# Designing a minibinder against a DUF600 domain-containing protein

The target is a DUF600 domain-containing protein: MKEFEERFSELQADMVSICMEYVENRADKVYVYASYEEDMISSSFFYFINNNYVECHKVNDALKNGEKRYDVSPERMFQVLQIISEDIERIEMLCKEYEKDMPTEMKLIYDTKSGKFKAEYEYDLIHTNDDIKTADDFADEWFEEVKNNNL

The starting minibinder: MSDFAELKSRFAKFIRALIKLRRAKRKGGSDEEEDKLAEEVIKELNEFLEELSKLPDPPSKSSILYKVIRDLNDGPSKIDERDAMIVLRALFNV

The two are predicted to dock like this:
Amino acid sequence: MKEFEERFSELQADMVSICMEYVENRADKVYVYASYEEDMISSSFFYFINNNYVECHKVNDALKNGEKRYDVSPERMFQVLQIISEDIERIEMLCKEYEKDMPTEMKLIYDTKSGKFKAEYEYDLIHTNDDIKTADDFADEWFEEVKNNNL
Amino acid sequence: MSDFAELKSRFAKFIRALIKLRRAKRKGGSDEEEDKLAEEVIKELNEFLEELSKLPDPPSKSSILYKVIRDLNDGPSKIDERDAMIVLRALFNV
């Protein structure tokens, strides 16, 4: 349905947008990981900058000489994660409103040069039934997958 | 990095305990089961805080890390574990 898909996409665009604000729009690609299982929210974001895959707290490692440094304070990172969490909650409410299944996992990729957006979804519980791994561990696995496969 | 690895391991145990308690409350578990699970949450949280206090320059109790941990433990309808992990990684630059 156009209304649902449009509103769903707008919320995802907001998640990407706040991650782009974090790096002052100076990134080649943005990656957002979102997990929502049985009221447990987990999210993270990372970047492709200057041919380097870097987590949000290490974005300065990707800079060339003379480039302006990013503000990587924990307070700033937390503010981004709070906005992402609010968008995840809005997606959940939207899914309830339209009687659609809420994804348990969303993997968002935005290519700033082409403008191409890609999203992958899971609907089965992933970390809830794992005796060892948390959502953080699955986010780390995705980071390594992206890096190892140049996604 | 043994210090970050130990802290991550302790935090994961706290999170798993918290998930078990939340699931038991949703299913309407017995008071006895919920009390046992709540004791495990408190145990795992205290062990994590003890390891955190062993850092040469431990974070202040007013820090965002403690705020996130308190929010997780106080039981809002949503748990946001990644906030705590991001702050923890920033402390170790990993």
């Amino acid at each position: 349905m156009k209304e649902f898909e449009e509103r769903f996409s707008e919320l995802q665009a907001d998640m990407v947008s706040i991650c782009m604000e974090y790096v002052e729009n100076r990134a080649d690609k943005v990656y957002v990981y979102a997990s929502y299982e049985e009221d447990m929210i987990s999210s993270s974001f990372f970047y492709f900058i200057n041919n380097n895959y870097v987590e949000c707290h290490k974005v300065n490692d990707a800079l060339k000489n003379g480039e302006k440094r990013y503000d990587v304070s924990p307070e700033r990172m937390f503010q981004v994660l709070q906005i992402i969490s609010e968008d995840i909650e809005r997606i959940e409410m939207l899914c309830k409103e339209y009687e659609k299944d809420m994804p348990t996992e969303m993997k968002l990729i935005y290519d700033t040069k082409s403008g191409k957006f890609k999203a992958e979804y899971e609907y089965d519980l992933i970390h809830t039934n794992d005796d060892i791994k948390t959502a953080d561990d699955f986010a780390d696995e995705w980071f390594e997958e992206v890096k190892n496969n140049n996604l | 990095m043994s210090d970050f690895a130990e802290l991550k391991s302790r935090f994961a145990k706290f999170i798993r305990a918290l998930i078990k308690l939340r699931r038991a409350k949703r299913k309407g578990g017995s008071d006895e089961e919920e009390d046992k699970l709540a004791e495990e949450v408190i145990k795992e949280l205290n062990e994590f805080l003890e390891e955190l206090s062993k850092l040469p320059d431990p974070p202040s109790k007013s820090s965002i890390l403690y705020k996130v941990i308190r929010d997780l433990n106080d039981g809002p309808s949503k748990i946001d574990e990644r906030d705590a992990m991001i702050v923890l990684r920033a402390l170790f630059n990993v």

Every structure and binding outcome here comes from computation, not experiment.

## R23H

What does R23H do to the predicted strength of the complex? Nothing notable, so the starting design remains the baseline. In the binder's first helix, R23 forms a salt bridge with target E38 and packs against target T128. Histidine keeps the packing and hydrogen bonds to E38 instead, which suggests that a polar partner can suffice here.

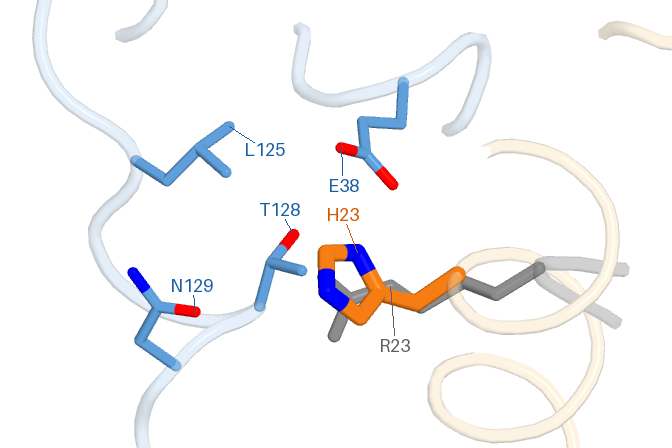
R23H beside target E38 and T128, with the old side chain in gray, the new one in orange and target residues in blue. Each close-up shows one of several predicted models, with close polar atoms joined by dashes; the text goes by what most predictions agree on, which may be fewer bonds.

## I15K/R23Q/K78E

Which direction does predicted binding move with I15K/R23Q/K78E? Downward, and the variant cannot be placed reliably on the target. In the baseline, I15 packs against target M40 and T134, R23 pairs with target E38, and the loop residue K78 rests on target I41. Putting a charge near methionine or adding acid to an acidic neighborhood could hurt, but the mutations cannot be judged separately.

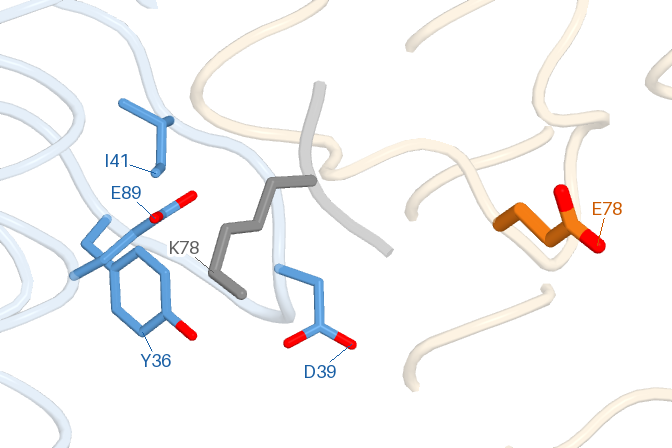
K78E overlaid on the baseline pose, near target Y36, D39, I41 and E89.

## K8N

Does K8N strengthen or weaken the modelled complex? It weakens it, leaving the binder's position uncertain. K8, in helix 1, forms salt bridges with target D136, D137 and D140. Asparagine is shorter and neutral, so it probably cannot satisfy this cluster of negative charge.

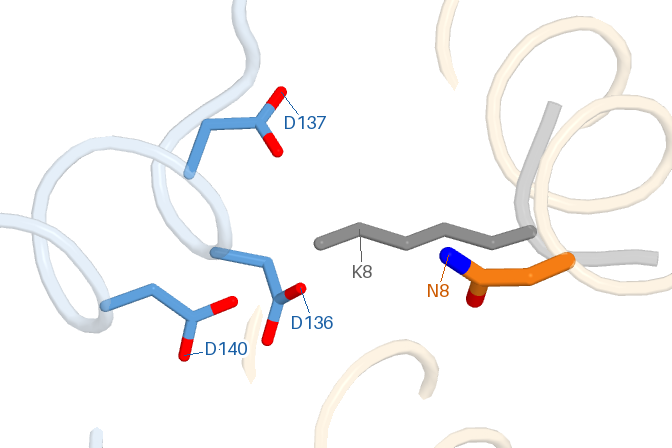
K8N overlaid on the baseline pose, facing target D136, D137 and D140.

## E81Y

After E81Y, how well is this binder expected to bind? Probably about as well as before, and the baseline stands. E81, in helix 4, touches target M40 and hydrogen bonds to T134 and the backbone of A135 and D136. Tyrosine keeps the A135 bond and spreads over target M40, S42, T134 and A135. The added packing may offset the lost polar contacts.

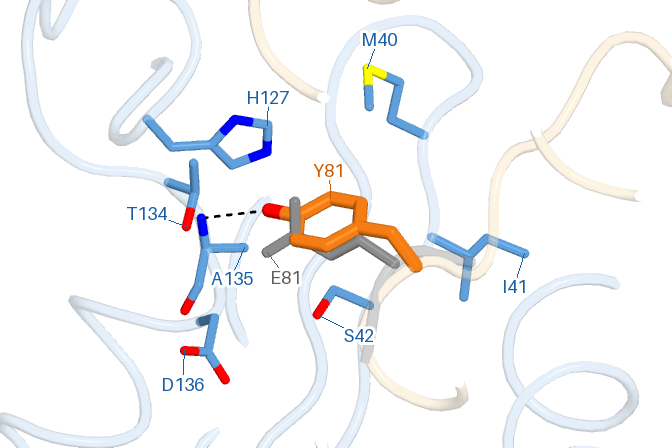
E81Y among target M40, S42, T134, A135 and D136.

## D83K

Should D83K be avoided? No, it boosts predicted binding and becomes the new baseline. D83 lies in helix 4 against target F78 and L81. Lysine keeps those contacts and adds a hydrogen bond to target Q82. Nearby, binder V87 picks up target F78, although binder R89 loses its salt bridge with target E55.

Lysine's long hydrocarbon stem plausibly suits this greasy patch better than a short carboxylate does, and its positive tip complements an acidic target.

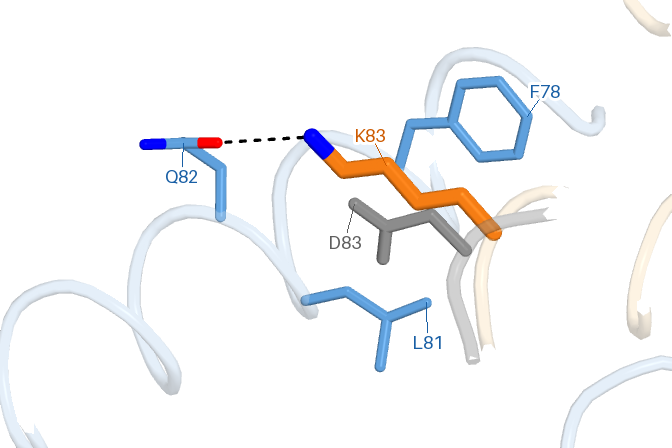
D83K against target F78, L81 and Q82.

## I15Y/V94A

What does I15Y/V94A do to the computed strength of the complex? It weakens it. In this baseline I15 only grazes target M40, and its replacement packs on target T134. At the binder's C-terminus, V94 makes a backbone hydrogen bond to target H57, which disappears with alanine. Binder I79 and V87 also lose their packing on target M40 and F78, respectively. Either mutation could be responsible.

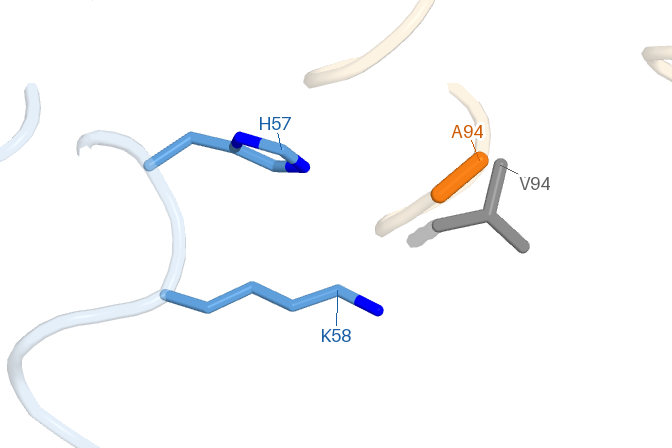
V94A near target H57 and K58.

## R16Y/R82H/N93R

Which way does predicted binding move with R16Y/R82H/N93R? Sharply downward, with no dependable binding arrangement. In the baseline, R16 in helix 1 hydrogen bonds to the backbone of target D131 and I132, R82 in helix 4 pairs with target D136 and D140, and N93 in the tail just brushes target K58. Two well-connected arginines go at once, but the drop cannot be assigned to any single change.

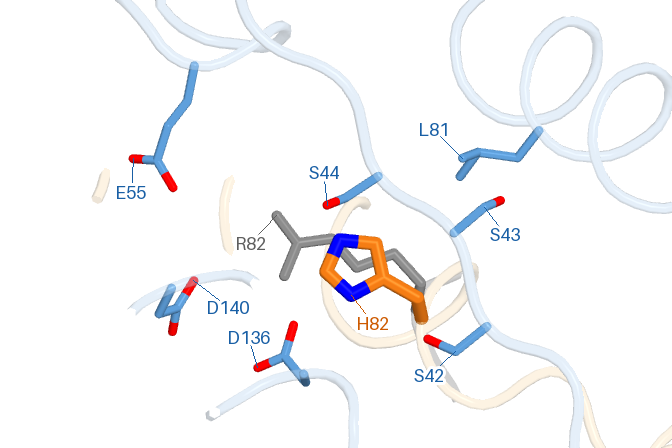
R82H with target S43, S44, L81, D136 and D140.

## R16S/K78W

Does R16S/K78W strengthen or weaken the predicted complex? It weakens it. Serine at position 16 has no lasting contact with the target, apparently too short to reach the loop that arginine held. Tryptophan at 78 trades lysine's packing on target Y36, D39 and I41 for contact with M40. Both positions give up interactions, so both may contribute.

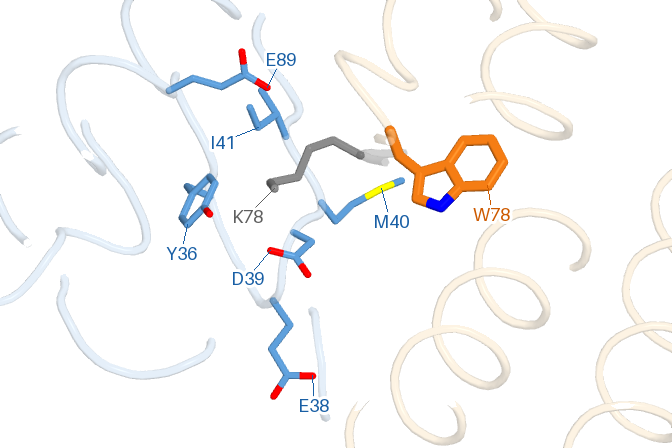
K78W near target Y36, D39, M40 and I41.

## R82K

After R82K, how well is the binder predicted to bind? Probably less well than before. Like arginine, lysine packs against target S43, S44 and L81 and forms a salt bridge with D136. It gains a hydrogen bond to S44 but loses the bridge to D140 and the packing on D136. Those differences alone do not establish the cause, though keeping the charge is evidently not enough.

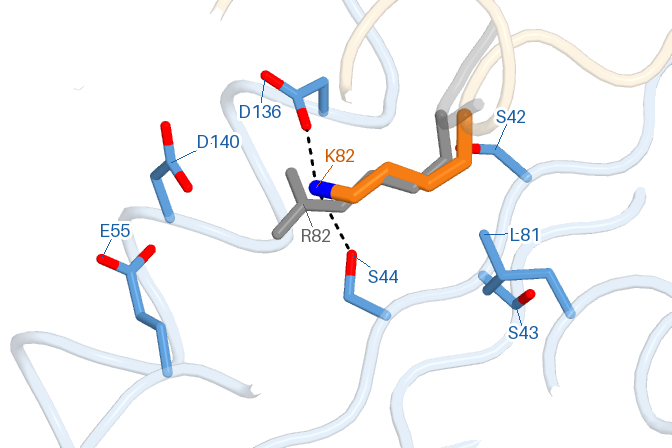
R82K beside target S43, S44, L81, D136 and D140.

## R16K/K67I

Is R16K/K67I one to avoid? No, predicted binding rises greatly, and this variant becomes the baseline. Where R16 bonded to the backbone of target D131 and I132, K16 bonds to that of H127, D130 and K133. Neighboring binder residues settle in too, L18 on target M40 and I19 on target E38 and H127. Position 67, in helix 3, makes no consistent target contact before or after.

Lysine's compact ammonium group may fit this loop's backbone carbonyls especially well. Still, K67I could act indirectly, so the gain belongs to the pair.

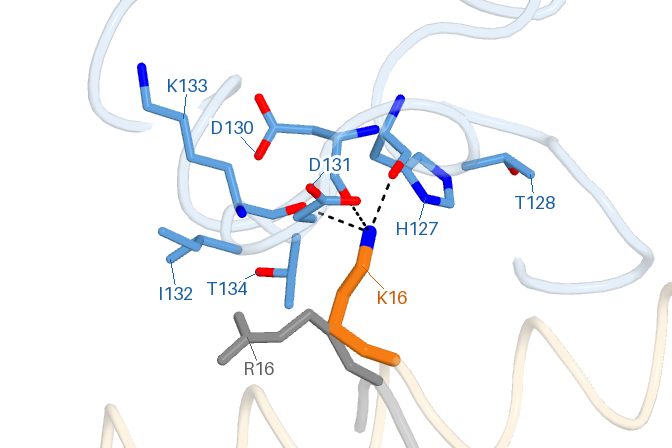
R16K by the target segment that includes H127, D130, D131, I132 and K133.

## I19L/R26M

What does I19L/R26M do to the modelled strength of the complex? It weakens it greatly. Both residues are in helix 1. I19 packs against target E38, M40, H127 and T128, whereas leucine keeps only M40. Methionine at 26 touches target E38 and D39 but cannot replace arginine's salt bridge to E38. Binder L18, R22 and R23 lose contacts as well, suggesting that the changes together unsettle this stretch of helix.

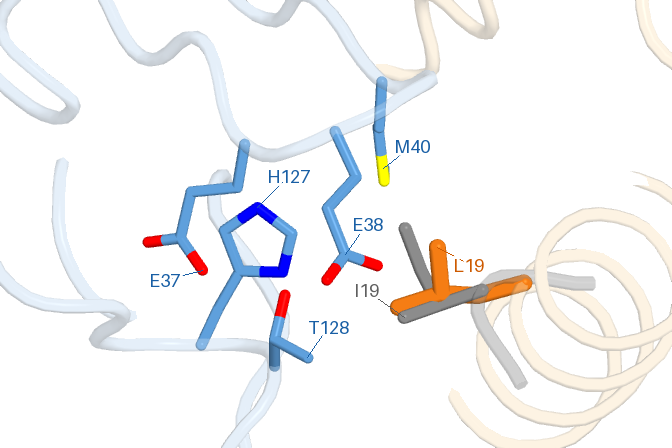
I19L near target E38, M40, H127 and T128.

## R82Y

Which direction does computed binding move with R82Y? Nowhere; it stays about flat, and R82 is kept. Tyrosine preserves the packing on target S43, S44, L81 and D136 while giving up the salt bridges to D136 and D140. Those bridges therefore look dispensable, and losing one is an unconvincing explanation for the R82K result.

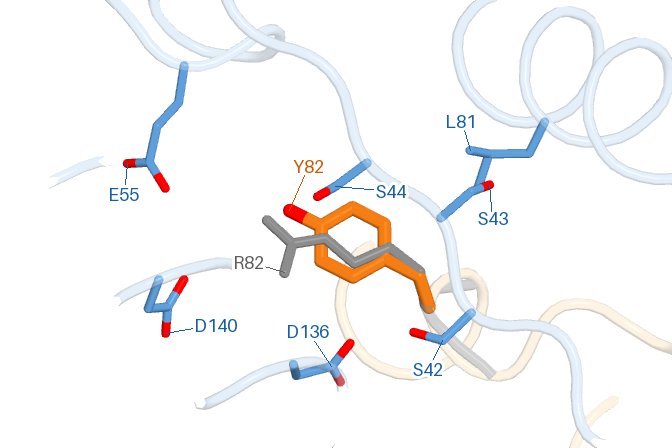
R82Y with target S43, S44, L81, D136 and D140.

## F11Y/V68A/R89K

Does F11Y/V68A/R89K strengthen or weaken the predicted complex? It strengthens it, and all three mutations enter the baseline. In helix 4, R89 pairs with target D140, while K89 also bridges to E55 and packs on H57. Alanine at 68 keeps valine's contact with target F78, and binder I64, in the same helix, gains target P74 and E75. F11 has no regular target contact, and tyrosine only skims target D136.

A lysine between acidic residues and a snugger helix 3 are both plausible explanations, but neither is tested alone.

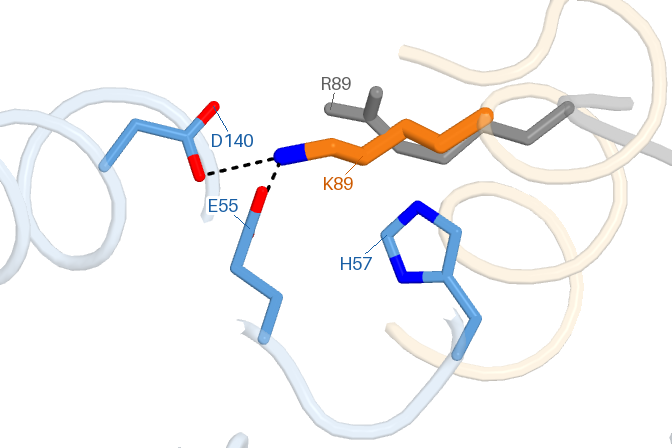
R89K among target E55, H57 and D140.

## I86L

With I86L, how well is the binder expected to bind? Probably about as well as before, so isoleucine stays. I86, in helix 4, packs against target C56, H57 and M77. Leucine keeps C56 and M77 and swaps H57 for L81. This largely hydrophobic patch seems to accept either shape.

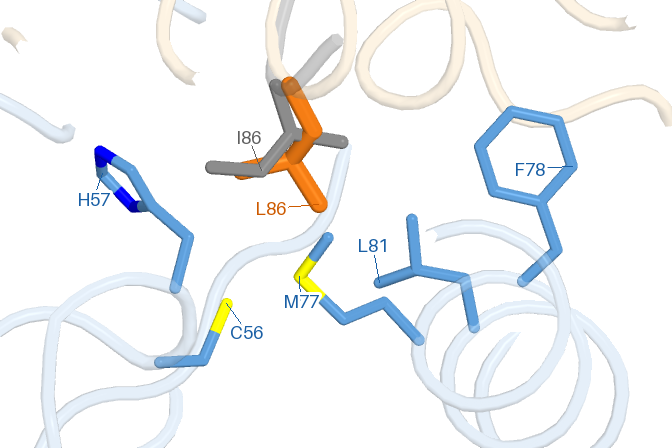
I86L against target C56, H57, M77 and L81.

## I19V/S77Y

Should I19V/S77Y be avoided? Not necessarily; it is predicted to be neutral, and the baseline is unchanged. Valine retains isoleucine's packing on target E38 and M40 and adds H127. In the binder's loop, S77 hardly reaches target D39 and M40, while tyrosine packs on D39. Valine branches next to the backbone as isoleucine does, which might explain why it keeps contacts that leucine lost, though each comes with a second mutation.

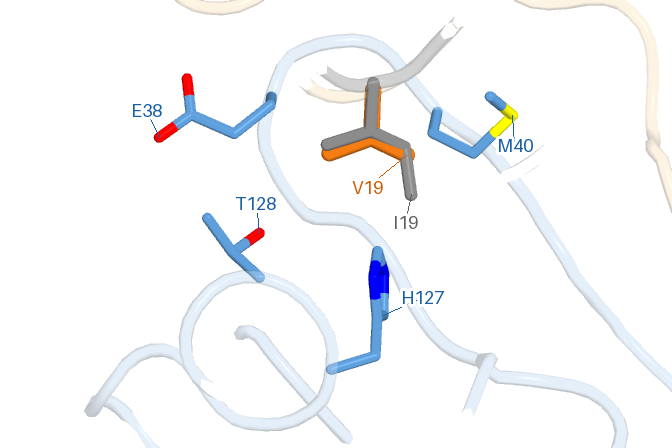
I19V near target E38, M40, H127 and T128.

## A90N

What does A90N do to the predicted strength of the complex? Very little, and it is not carried forward. A90, in helix 4, makes only glancing contact with target H57. Asparagine is similarly loose against target H57 and P74, so the position appears to be peripheral.

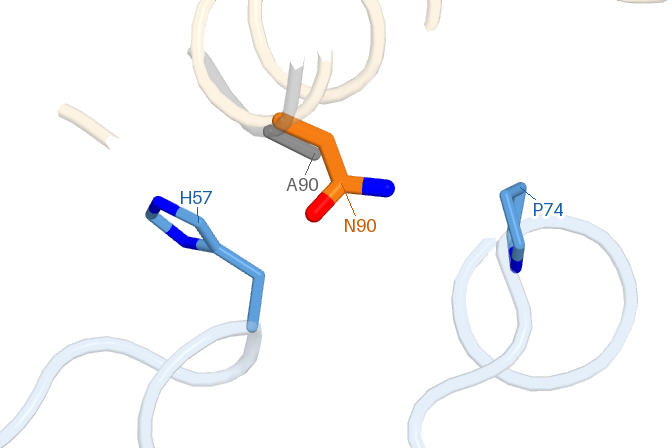
A90N near target H57 and P74.

## D3T/R82S

Where does modelled binding go with D3T/R82S? It stays roughly level, and the baseline holds. Neither residue at position 3, near the N-terminus, engages the target. At 82, serine gives up arginine's salt bridges with target E55, D136 and D140, instead packing on S42 and S43 and bonding to the S43 backbone. Binder R22 gains a salt bridge with target D39, which may compensate. Again, position 82 seems able to do without a charge.

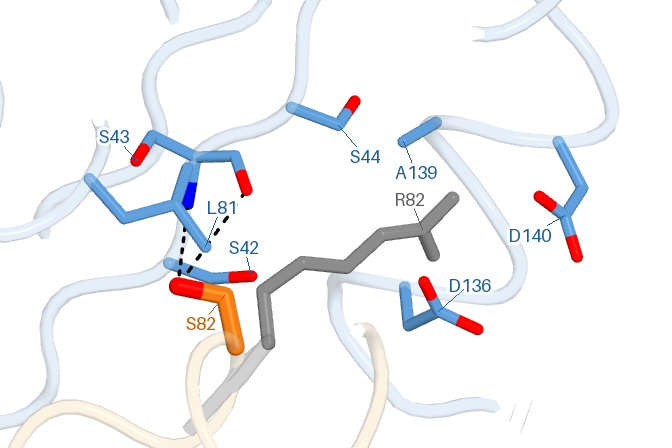
R82S beside target S42, S43, D136 and D140.

## R23L/D80S

Does R23L/D80S strengthen or weaken the computed complex? It weakens it, so neither mutation is kept. Leucine at 23 still touches target E38 but loses the salt bridge and the packing on T128. D80, in the loop before helix 4, packs on target I41 and S42 and hydrogen bonds to S43 and S85. Serine retains only the bond to the S43 backbone. Lost polar contacts at either site, or both, could account for the decline.

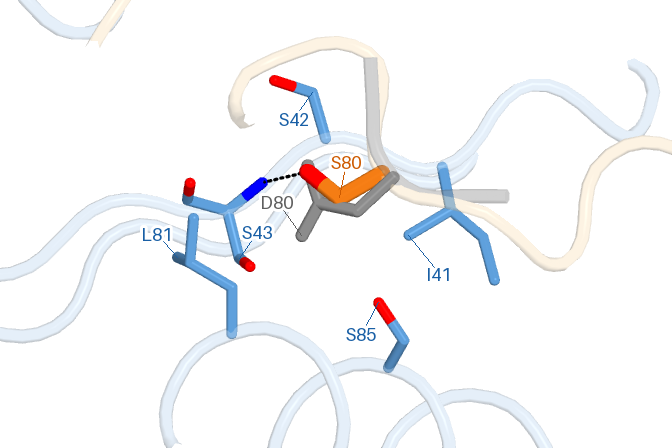
D80S near target I41, S42, S43 and S85.

## The resulting design

The best design carries D83K, R16K/K67I and F11Y/V68A/R89K. It is predicted to bind far better than the starting design, with a confidently modelled interface.

Its sequence: MSDFAELKSRYAKFIKALIKLRRAKRKGGSDEEEDKLAEEVIKELNEFLEELSKLPDPPSKSSILYIAIRDLNDGPSKIDERKAMIVLKALFNV

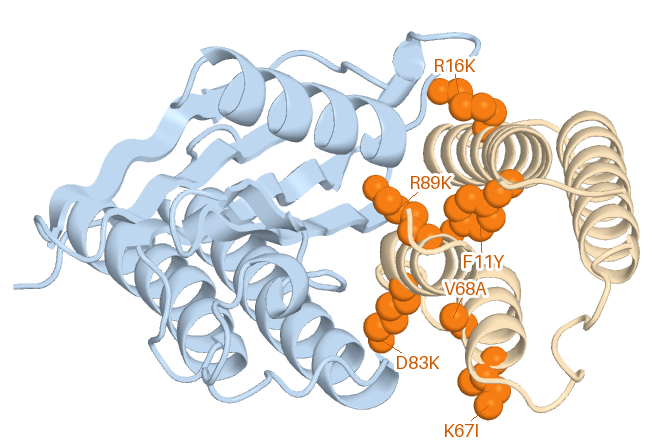
The final complex, with the target in pale blue, the binder in pale orange and side chains that differ from the start as orange spheres.

## What this target wants from a binder

The predictions favor well-placed positive charge. Binder K8 meets target D137 and D140, K89 meets target E55 and D140, and R23 and R26 gather around target E38 and D39. Binder K16 addresses backbone groups of the target's H127 to K133 segment. Histidine can stand in at 23, but a short neutral residue at 8 is disfavored, as are the tested combinations that put serine or tyrosine at 16.

The predictions also favor covering the target's hydrophobic patches. Binder L18 and I19 sit on target M40, with valine apparently acceptable at 19. Binder I64, A68, K83 and V87 surround target F78, and isoleucine or leucine at 86 covers target M77. At 83, lysine beats aspartate, the only improvement traced to a single mutation.

In the binder's loop, the modelled interface relies on K78 lying along target Y36 and I41, and on D80 hydrogen bonding to target S43 and S85. Variants that replace these residues, I15, or the I19 and R26 pair are all predicted to bind less well, although always with more than one change involved. Positions 81 and 90 look more forgiving. Position 82 tolerates tyrosine and apparently serine, yet lysine is best avoided there: a conservative swap is not automatically a safe one.